# An antibody Fv and its variants against molybdopterin synthase

The starting design was an antibody Fv set against a patch of strands, loops and helices on the molybdopterin synthase catalytic subunit from Alphaproteobacteria. None of these antibodies was made or assayed, so all structures and binding effects are predictions.

Target: MIRVSVQPAAIDVAAEFDLHDAGGHGASASFVGRVRGEDGLTELFLEHHPAMTEAGLAALAHGASDRWKLSALTLIHRVGAMAPGETIVLVLASSPHRAEALAACEFMIDRLKTDVMLWKRETFGDGRVQWVEPREEDQRRAERWS

Starting design: VH: QVQLQESGPGLVKPSETLSLTCTVSGFSISGGFWHWVRQAPGKGLEWLGVIQSYGNAFYNTPFTSRLTISVDTSKNQFSLKLSSVTAADTAVYYCARSENNALAHWGQGTLVTVSS VL: EIVLTQSPDFQSVTPKEKVTITCRASQSVYNELHWYQQKPDQSPKLLIKHISTLASGIPSRFSGSGSGTDFTLTINSLEAEDAATYYCQQSVSILSTFGQGTKLEIK

Structure prediction before any mutation:
């Protein structure tokens, strides 16, 4: 089972775990990314190219599933406006072997920022707004999976 | 210090493609936001577009059908291609890098003349 | 599109005078308003970022103020070297825009 979604709606993490476990077996690895509440942040906004973002996320998911022969994969990413503490992204990977589940999960996390076309804007309680610059470290993490 | 240098042909014929490259030194192109701005003779600054190092770009609305911005991380360069040019595209073209969203670093600019 | 309208388009000024240039946005740009100086035949140079923060190496005679949609660049004691064109720019939108420019000449 491969489940991929790009959505403005909140991610129901518990429901997604239940659906994923019903569709897969073996060891599972997971990642949950949330909006940080530091420094007075009041909103994270993710802008995207809809067709390119969906295609990029789908390609990443299928590539990981083929490379590690996963029994199940869930890759859900939010877009639009989010408040601190909200879940931005959920990655679930299952395989008969824990090393493959862990590797696939780490691969998807490392490739998300470089393969999925999202632009982040932060808004703060003091009225500041900023677009978050990509980091060189993100590119290096992605490249190790060549 | 971050330095940017534009390069490319100074003369382009109408209907052809204008192609420019910005070479970046002192900073890795894998970080940050990279911009193109132009200025027609005697006119103001016109923002063209921005790219982040992963090859994803946003373009000023009038240019969405003609403009492509791309990154070559192995050469630490980003490029501009503007198709179907006319005399109205004659301008000085600048590449720039933003810091905290302000355009802190600018190339020296290169004049491109569109003439038959 | 966020439109930035500068005033005046042109001003002839005497050295040591106080000069004020305004920039008005068609909608709120929050703190994402920046000023640039461009001397003849030169690249633009960042002058002020985020309304009021001087860029590195910019003399203290330059200052910026404002909020929301109305912003002001002030040169408190004009020097001859300040003859240039000044632009405001917003970065609140991913599609950035510049004002039309204000040219200062020395009388």
């Amino acid at each position: 089972m491969i489940r991929v979604s790009v959505q403005p709606a909140a991610i129901d993490v518990a429901a997604e775990f239940d659906l994923h476990d019903a569709g897969g077996h073996g060891a599972s690895a997971s990642f949950v990314g949330r909006v940080r509440g530091e420094d007075g942040l009041t909103e994270l906004f993710l802008e995207h190219h809809p067709a390119m973002t969906e295609a990029g996320l789908a390609a990443l998911a299928h590539g990981a599933s083929d490379r590690w022969k996963l029994s199940a994969l869930t890759l859900i990413h939010r877009v639009g406006a989010m408040a601190p503490g909200e879940t931005i992204v959920l990655v679930l990977a299952s395989s008969p072997h824990r090393a493959e589940a862990l590797a696939a999960c780490e691969f998807m996390i490392d490739r998300l920022k470089t393969d999925v076309m999202l632009w982040k804007r932060e808004t703060f309680g003091d009225g500041r707004v900023q677009w978050v610059e990509p980091r060189e470290e993100d590119q290096r993490r992605a490249e190790r999976w060549s | 210090q971050v330095q940017l240098q534009e390069s490319g042909p100074g003369l382009v014929k109408p209907s052809e493609t204008l192609s420019l490259t910005c070479t970046v030194s002192g900073f890795s192109i894998s970080g940050g936001f990279w911009h193109w701005v132009r200025q027609a003779p005697g006119k103001g600054l016109e923002w063209l577009g921005v790219i982040q190092s992963y090859g994803n770009a946003f373009y000023n609305t009038p240019f969405t059908s003609r403009l492509t911005i791309s990154v070559d991380t192995s050469k630490n360069q980003f490029s501009l291609k503007l198709s179907s040019v006319t005399a109205a595209d004659t301008a000085v073209y600048y590449c720039a890098r933003s810091e905290n969203n302000a355009l802190a670093h600018w190339g020296q600019g290169t004049l491109v003349t569109v003439s038959s | 599109e966020i439109v930035l309208t500068q005033s005046p388009d042109f001003q002839s000024v005497t050295p040591k005078e106080k000069v004020t240039i305004t920039c008005r946005a068609s909608q709120s740009v929050y703190n994402e308003l920046h000023w640039y100086q461009q001397k003849p035949d030169q690249s633009p140079k960042l002058l002020i970022k985020h309304i009021s923060t001087l860029a590195s190496g910019i003399p203290s005679r330059f200052s910026g103020s404002g909020s929301g949609t109305d912003f002001t660049l002030t040169i408190n004691s004009l020097e001859a070297e300040d003859a240039a064109t000044y632009y405001c720019q917003q970065s609140v939108s991913i599609l950035s825009t510049f004002g039309q420019g204000t040219k200062l000449e020395i009388k």

Numbering runs sequentially along each chain, and antibody residues are marked heavy or light. Heavy Phe33 lay against target Trp119, Trp131 and Val132 through Pro134. CDR-H2 also covered Trp119, while CDR-H3 and CDR-L3 met Trp131. Around this center, CDR-H1 reached target Glu136 and Gln139, and CDR-L1 rested on target Val129.

Each variant was compared with the template, meaning the best design up to that point.

## Asparagine in place of heavy Gly31, tyrosine in place of heavy Phe33

This CDR-H1 pair was predicted to bind far worse than the starting design. Gly31 had only grazed target Pro134 and Glu136, whereas Phe33 had packed against both tryptophans. The added hydroxyl may have been hard to bury, but the variant had no reliable pose, and neither mutation could be blamed alone.

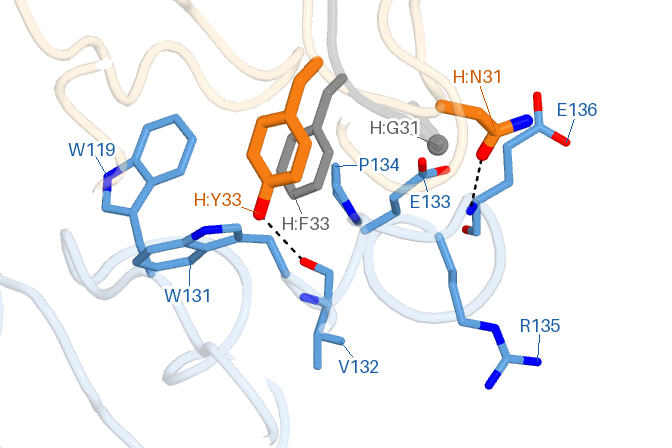
Heavy Asn31 and Tyr33 near target Trp119, Trp131, Pro134 and Glu136, with old side chains gray, new ones orange and the target blue. Here and below, any dashes link polar atoms that lie close in one sampled model; only those that persist from model to model count as bonds in the text.

## Asparagine in place of heavy Phe33

The calculation disfavored this mutation and could not place the variant with confidence. A small polar amide probably could not replace the broad hydrophobic face that phenylalanine had offered target Trp119, Trp131 and Pro134.

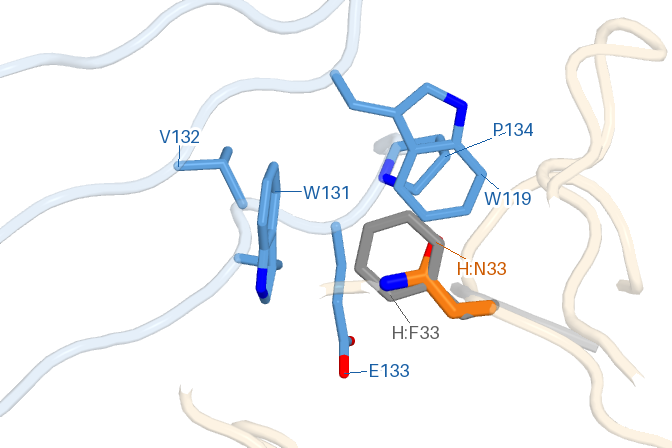
Asparagine in place of heavy Phe33, with target Trp119, Trp131 and Pro134.

## Asparagine in place of heavy Tyr54, glycine in place of light Ser93

This variant was predicted to bind worse. Tyr54 in CDR-H2 had leaned on target Thr114, Pro134 and Gln139, while Ser93 in CDR-L3 had scarcely reached target Trp131. Lost ring packing or a looser light loop could explain the result, but no dependable pose emerged.

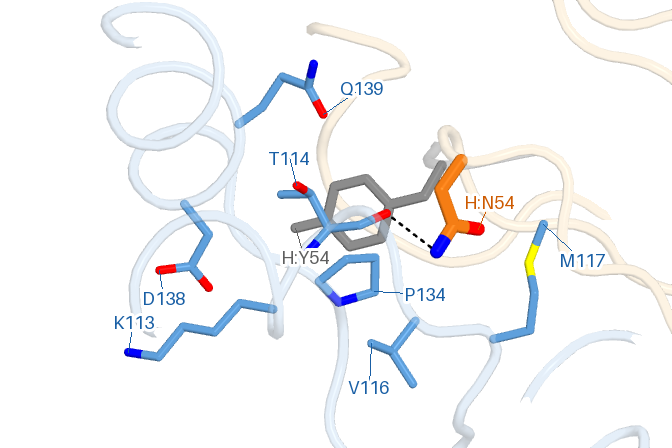
Asparagine in place of heavy Tyr54, with target Thr114, Pro134 and Gln139.

## Leucine in place of light Ile94

Leucine was favored by the calculation and entered the template. It kept this CDR-L3 position against both target tryptophans and also reached Glu47, suggesting that moving the side chain's branch improved the fit. Heavy Asn56 and Asn101 gained hydrogen bonds to the target backbone at Leu118 and Val129, respectively, although heavy Asn100 lost its bond to target Glu133.

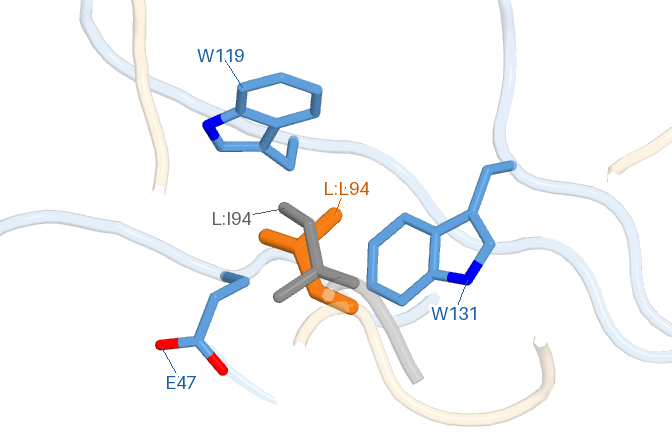
Leucine in place of light Ile94, with target Glu47, Trp119 and Trp131.

## Lysine in place of heavy Phe58

The lysine variant was predicted to bind better and became the template. Phenylalanine at this CDR-H2 position had touched target Glu47 and Trp119. Lysine kept both contacts and added a salt bridge to Glu47. It probably suited this mixed surface because its hydrocarbon stem could lie against the ring while its charged tip met the acid.

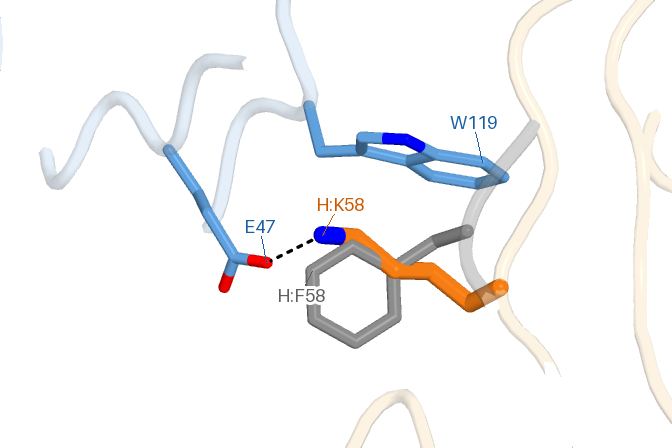
Lysine in place of heavy Phe58, beside target Glu47 and Trp119.

## Arginine in place of heavy Ser30, lysine in place of heavy Asn100

The calculation favored this pair, and both mutations were carried forward. In CDR-H1, Ser30 had touched only target Gln139. Arginine extended along the target helix over Glu136, Gln139 and Arg140 and formed a salt bridge with Glu143, despite the like charge of Arg140. Lys100 in CDR-H3 simply kept a backbone hydrogen bond to target Glu133. The contacts pointed toward arginine as the contributor, but no variant isolated it.

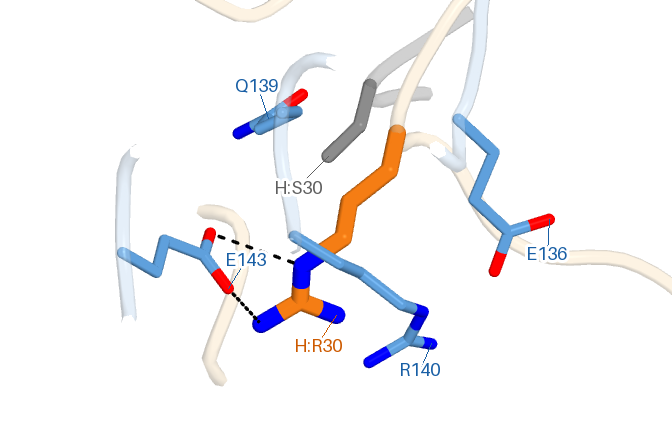
Arginine in place of heavy Ser30, with target Glu136, Gln139, Arg140 and Glu143.

## Alanine in place of heavy Gly32, phenylalanine in place of light Tyr30

Predicted binding was about the same, so the template stayed. Gly32 had shared a backbone hydrogen bond with target Pro134, which alanine merely brushed. Phenylalanine covered target Val129 as tyrosine had, suggesting that the hydroxyl mattered little. The contacts did not explain why losing the backbone bond carried no net cost.

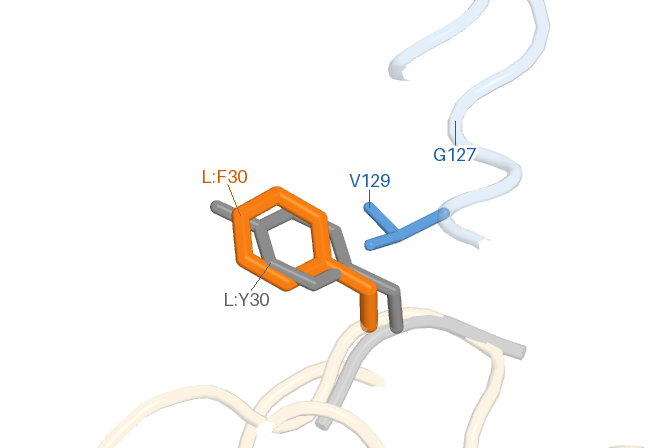
Phenylalanine in place of light Tyr30, near target Gly127 and Val129.

## Tyrosine in place of heavy Gln52, valine in place of heavy Glu99

These mutations were strongly disfavored by the calculation. Gln52 in CDR-H2 had hydrogen-bonded to the backbone of target Leu118 while lying against Trp119 and Pro134. Glu99 in CDR-H3 had made only glancing contact with target Glu133. A rigid ring may not have fitted glutamine's space, though the second mutation and the lack of a trustworthy pose left that uncertain.

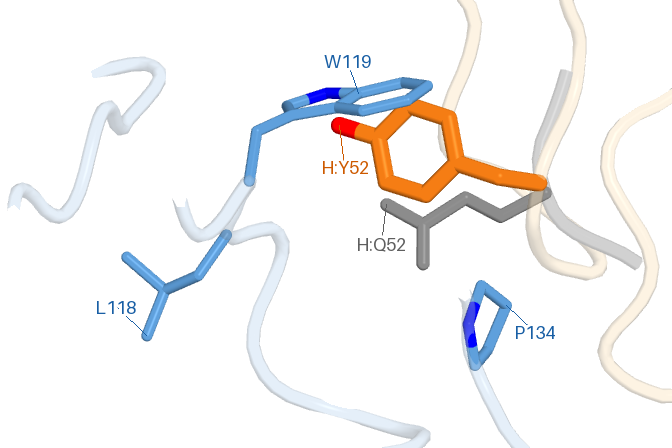
Tyrosine in place of heavy Gln52, laid onto the template's pose, with target Leu118, Trp119 and Pro134.

## Tyrosine in place of heavy Arg30, phenylalanine in place of light Leu94

With these two rings, the Fv was predicted to bind far worse. Tyrosine touched only Gln139 on the target helix, giving up the Glu143 salt bridge. Phenylalanine met target Glu47 and both tryptophans, but heavy Asn101 lost its hydrogen bond to the Trp131 backbone. Lost charge pairing, crowding near the tryptophans, or both could have been responsible.

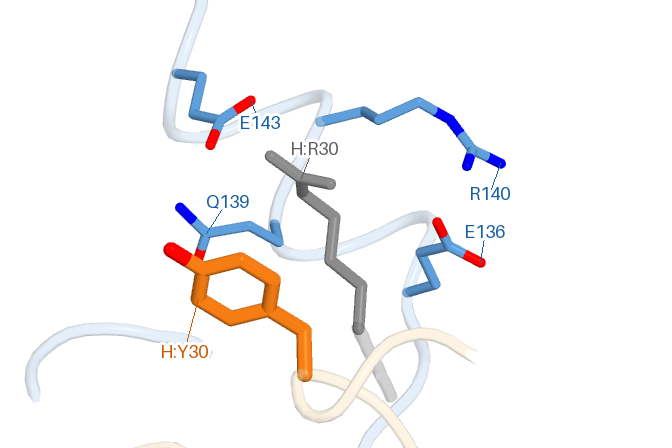
Tyrosine in place of heavy Arg30, with target Glu136, Gln139, Arg140 and Glu143.

## Lysine in place of heavy Arg30, serine in place of heavy Gln52

The calculation heavily disfavored this variant. Lysine preserved the positive charge but contacted only target Glu136, with no bridge to Glu143. Serine still touched target Pro134 but lost the Leu118 hydrogen bond and Trp119 packing. Both mutations looked conservative, yet reach appeared to matter beyond charge or polarity. Their separate costs remained unknown.

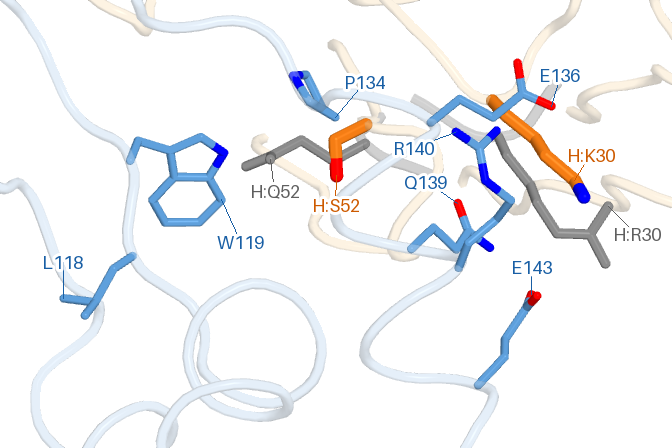
Heavy Lys30 and Ser52, with target Leu118, Trp119, Pro134, Glu136 and Glu143.

## Aspartate in place of heavy Ser53

This single CDR-H2 mutation was predicted to make binding far worse. Both residues hydrogen-bonded to target Gln139, and the only contact lost was between heavy Arg30 and target Arg140, which hardly explained so large an effect. One possibility was that a negative charge was costly beside a helix bearing Glu136 and Glu143.

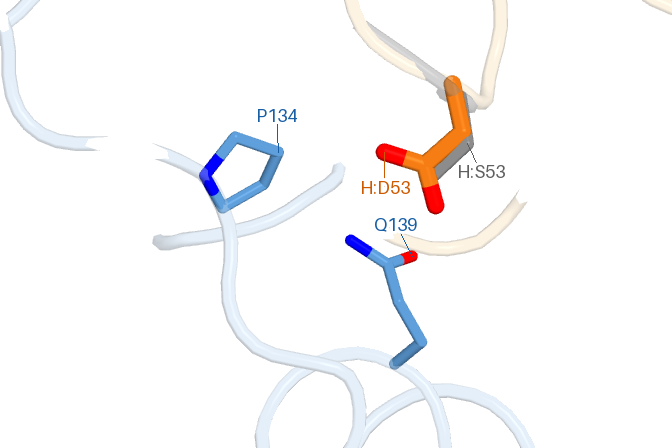
Aspartate in place of heavy Ser53, near target Pro134 and Gln139.

## Tryptophan in place of light Asn31

The calculation was essentially indifferent to tryptophan, and it was not kept. Asparagine in CDR-L1 had rested on target Arg128 and hydrogen-bonded to the Val129 backbone. Tryptophan lay against target Gly127 instead, perhaps an even exchange of new packing for the old contacts.

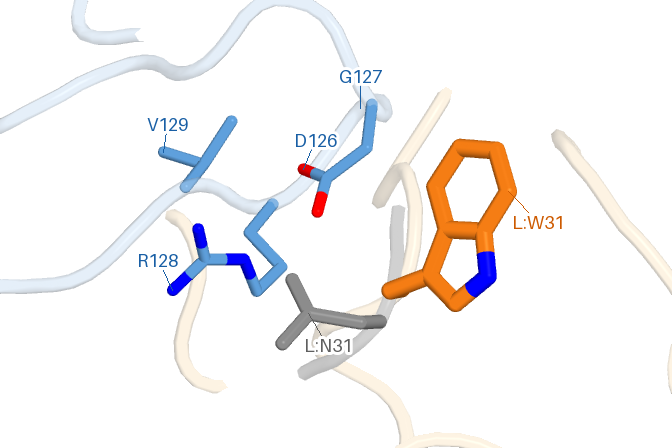
Tryptophan in place of light Asn31, with target Asp126 through Val129.

## Glutamine in place of light Tyr30, leucine in place of light Glu32

Together, these mutations were predicted to improve binding, and both joined the template. The two CDR-L1 positions contacted target Val129 before and after, so the contacts alone did not explain the gain. Leucine was plausibly a better neighbor for valine than a carboxylate, which is costly to strip of water, but glutamine may also have contributed.

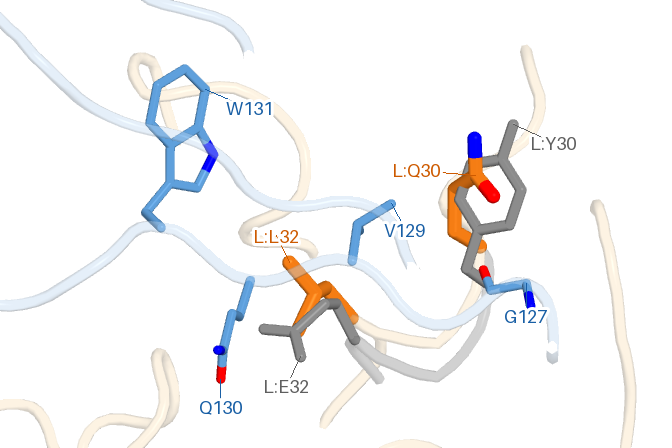
Light Gln30 and Leu32, with target Gly127, Val129, Gln130 and Trp131.

## Tryptophan in place of heavy Phe33

The larger ring was disfavored by the calculation. It retained contact with both target tryptophans, Glu133 and Pro134, but lost Val132. New hydrogen bonds from heavy Ser98 and Asn101 to target Glu133 evidently did not compensate. Alongside the asparagine and tyrosine variants, this suggested a site matched to phenylalanine's size and nonpolar ring.

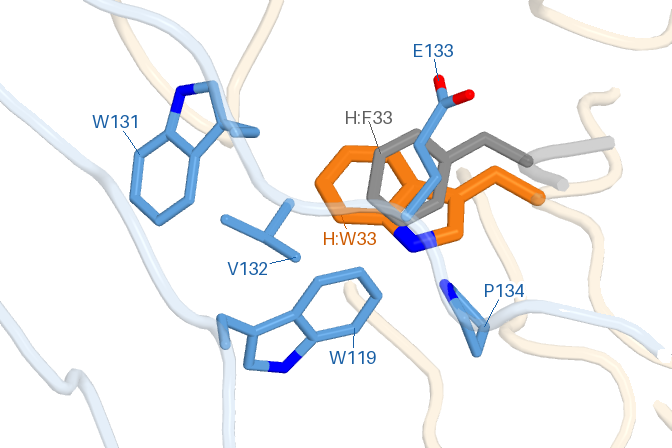
Tryptophan in place of heavy Phe33, with target Trp119 and Trp131 through Pro134.

## Lysine in place of heavy Tyr54

This variant was predicted to bind worse than the template. There, tyrosine had covered target Lys113, Thr114 and Pro134. Lysine kept Thr114 and hydrogen-bonded to the target Val116 backbone, while heavy Ser53 lost its bond to target Gln139. As in the variant with asparagine here, the ring's packing seemed hard to replace.

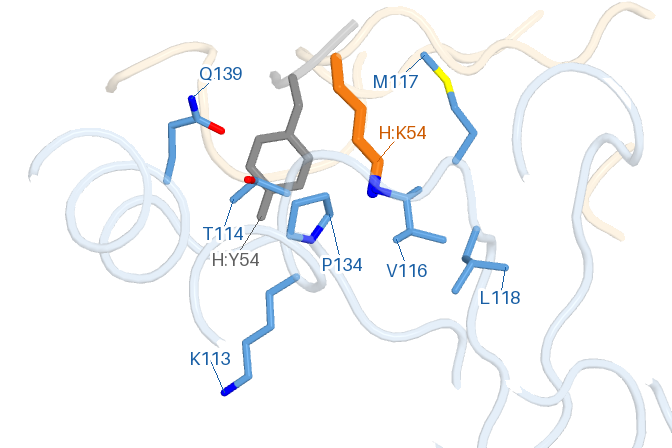
Lysine in place of heavy Tyr54, with target Lys113, Thr114, Val116 and Pro134.

## Tyrosine in place of heavy Ser28, glutamine in place of heavy Gly32

The calculation disfavored this CDR-H1 pair. Serine had hydrogen-bonded to target Glu136, which tyrosine only skimmed. Glutamine preserved the backbone bond to target Pro134, while heavy Arg30 lost its packing against target Arg140. The missing serine bond or the added bulk at either position might have accounted for the decline.

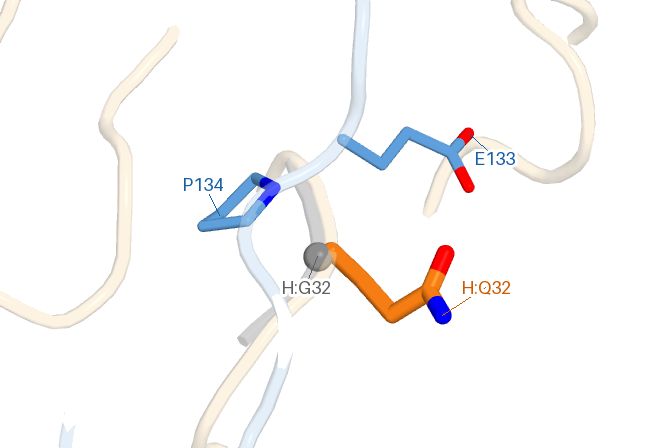
Glutamine in place of heavy Gly32, beside target Glu133 and Pro134.

## The final design and what the predictions favor

The best design overall combined heavy Arg30, Lys58 and Lys100 with light Gln30, Leu32 and Leu94. It was predicted to bind far better than the start, and its interface was modelled with confidence.

Final design: VH: QVQLQESGPGLVKPSETLSLTCTVSGFSIRGGFWHWVRQAPGKGLEWLGVIQSYGNAKYNTPFTSRLTISVDTSKNQFSLKLSSVTAADTAVYYCARSEKNALAHWGQGTLVTVSS VL: EIVLTQSPDFQSVTPKEKVTITCRASQSVQNLLHWYQQKPDQSPKLLIKHISTLASGIPSRFSGSGSGTDFTLTINSLEAEDAATYYCQQSVSLLSTFGQGTKLEIK

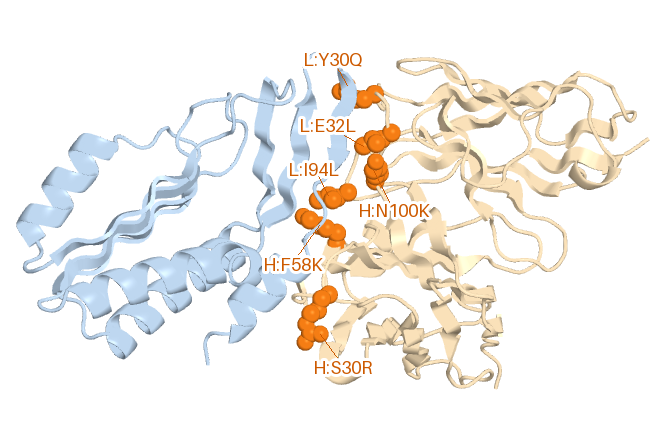
The final complex, with the target pale blue, the Fv pale orange and side chains that differ from the start as orange spheres.

The predictions favor a closely fitted core over target Trp119, Trp131 and Pro134, carried by phenylalanine at heavy 33, tyrosine at heavy 54 and leucine at light 94. Glutamine at heavy 52 adds both packing and a hydrogen bond to the target backbone. Around that core, they favor long, positive side chains that reach target acids, with heavy Lys58 meeting Glu47 and heavy Arg30 meeting Glu143. Beside target Val129, they prefer the uncharged pairing of light Gln30 and Leu32.

They argue against an acid at heavy 53, a small polar residue or larger ring at heavy 33, and removal of the ring at heavy 54. On the less certain evidence of paired mutations, they also discourage shortening or enlarging heavy Gln52, replacing heavy Arg30 even with lysine, and putting phenylalanine at light 94.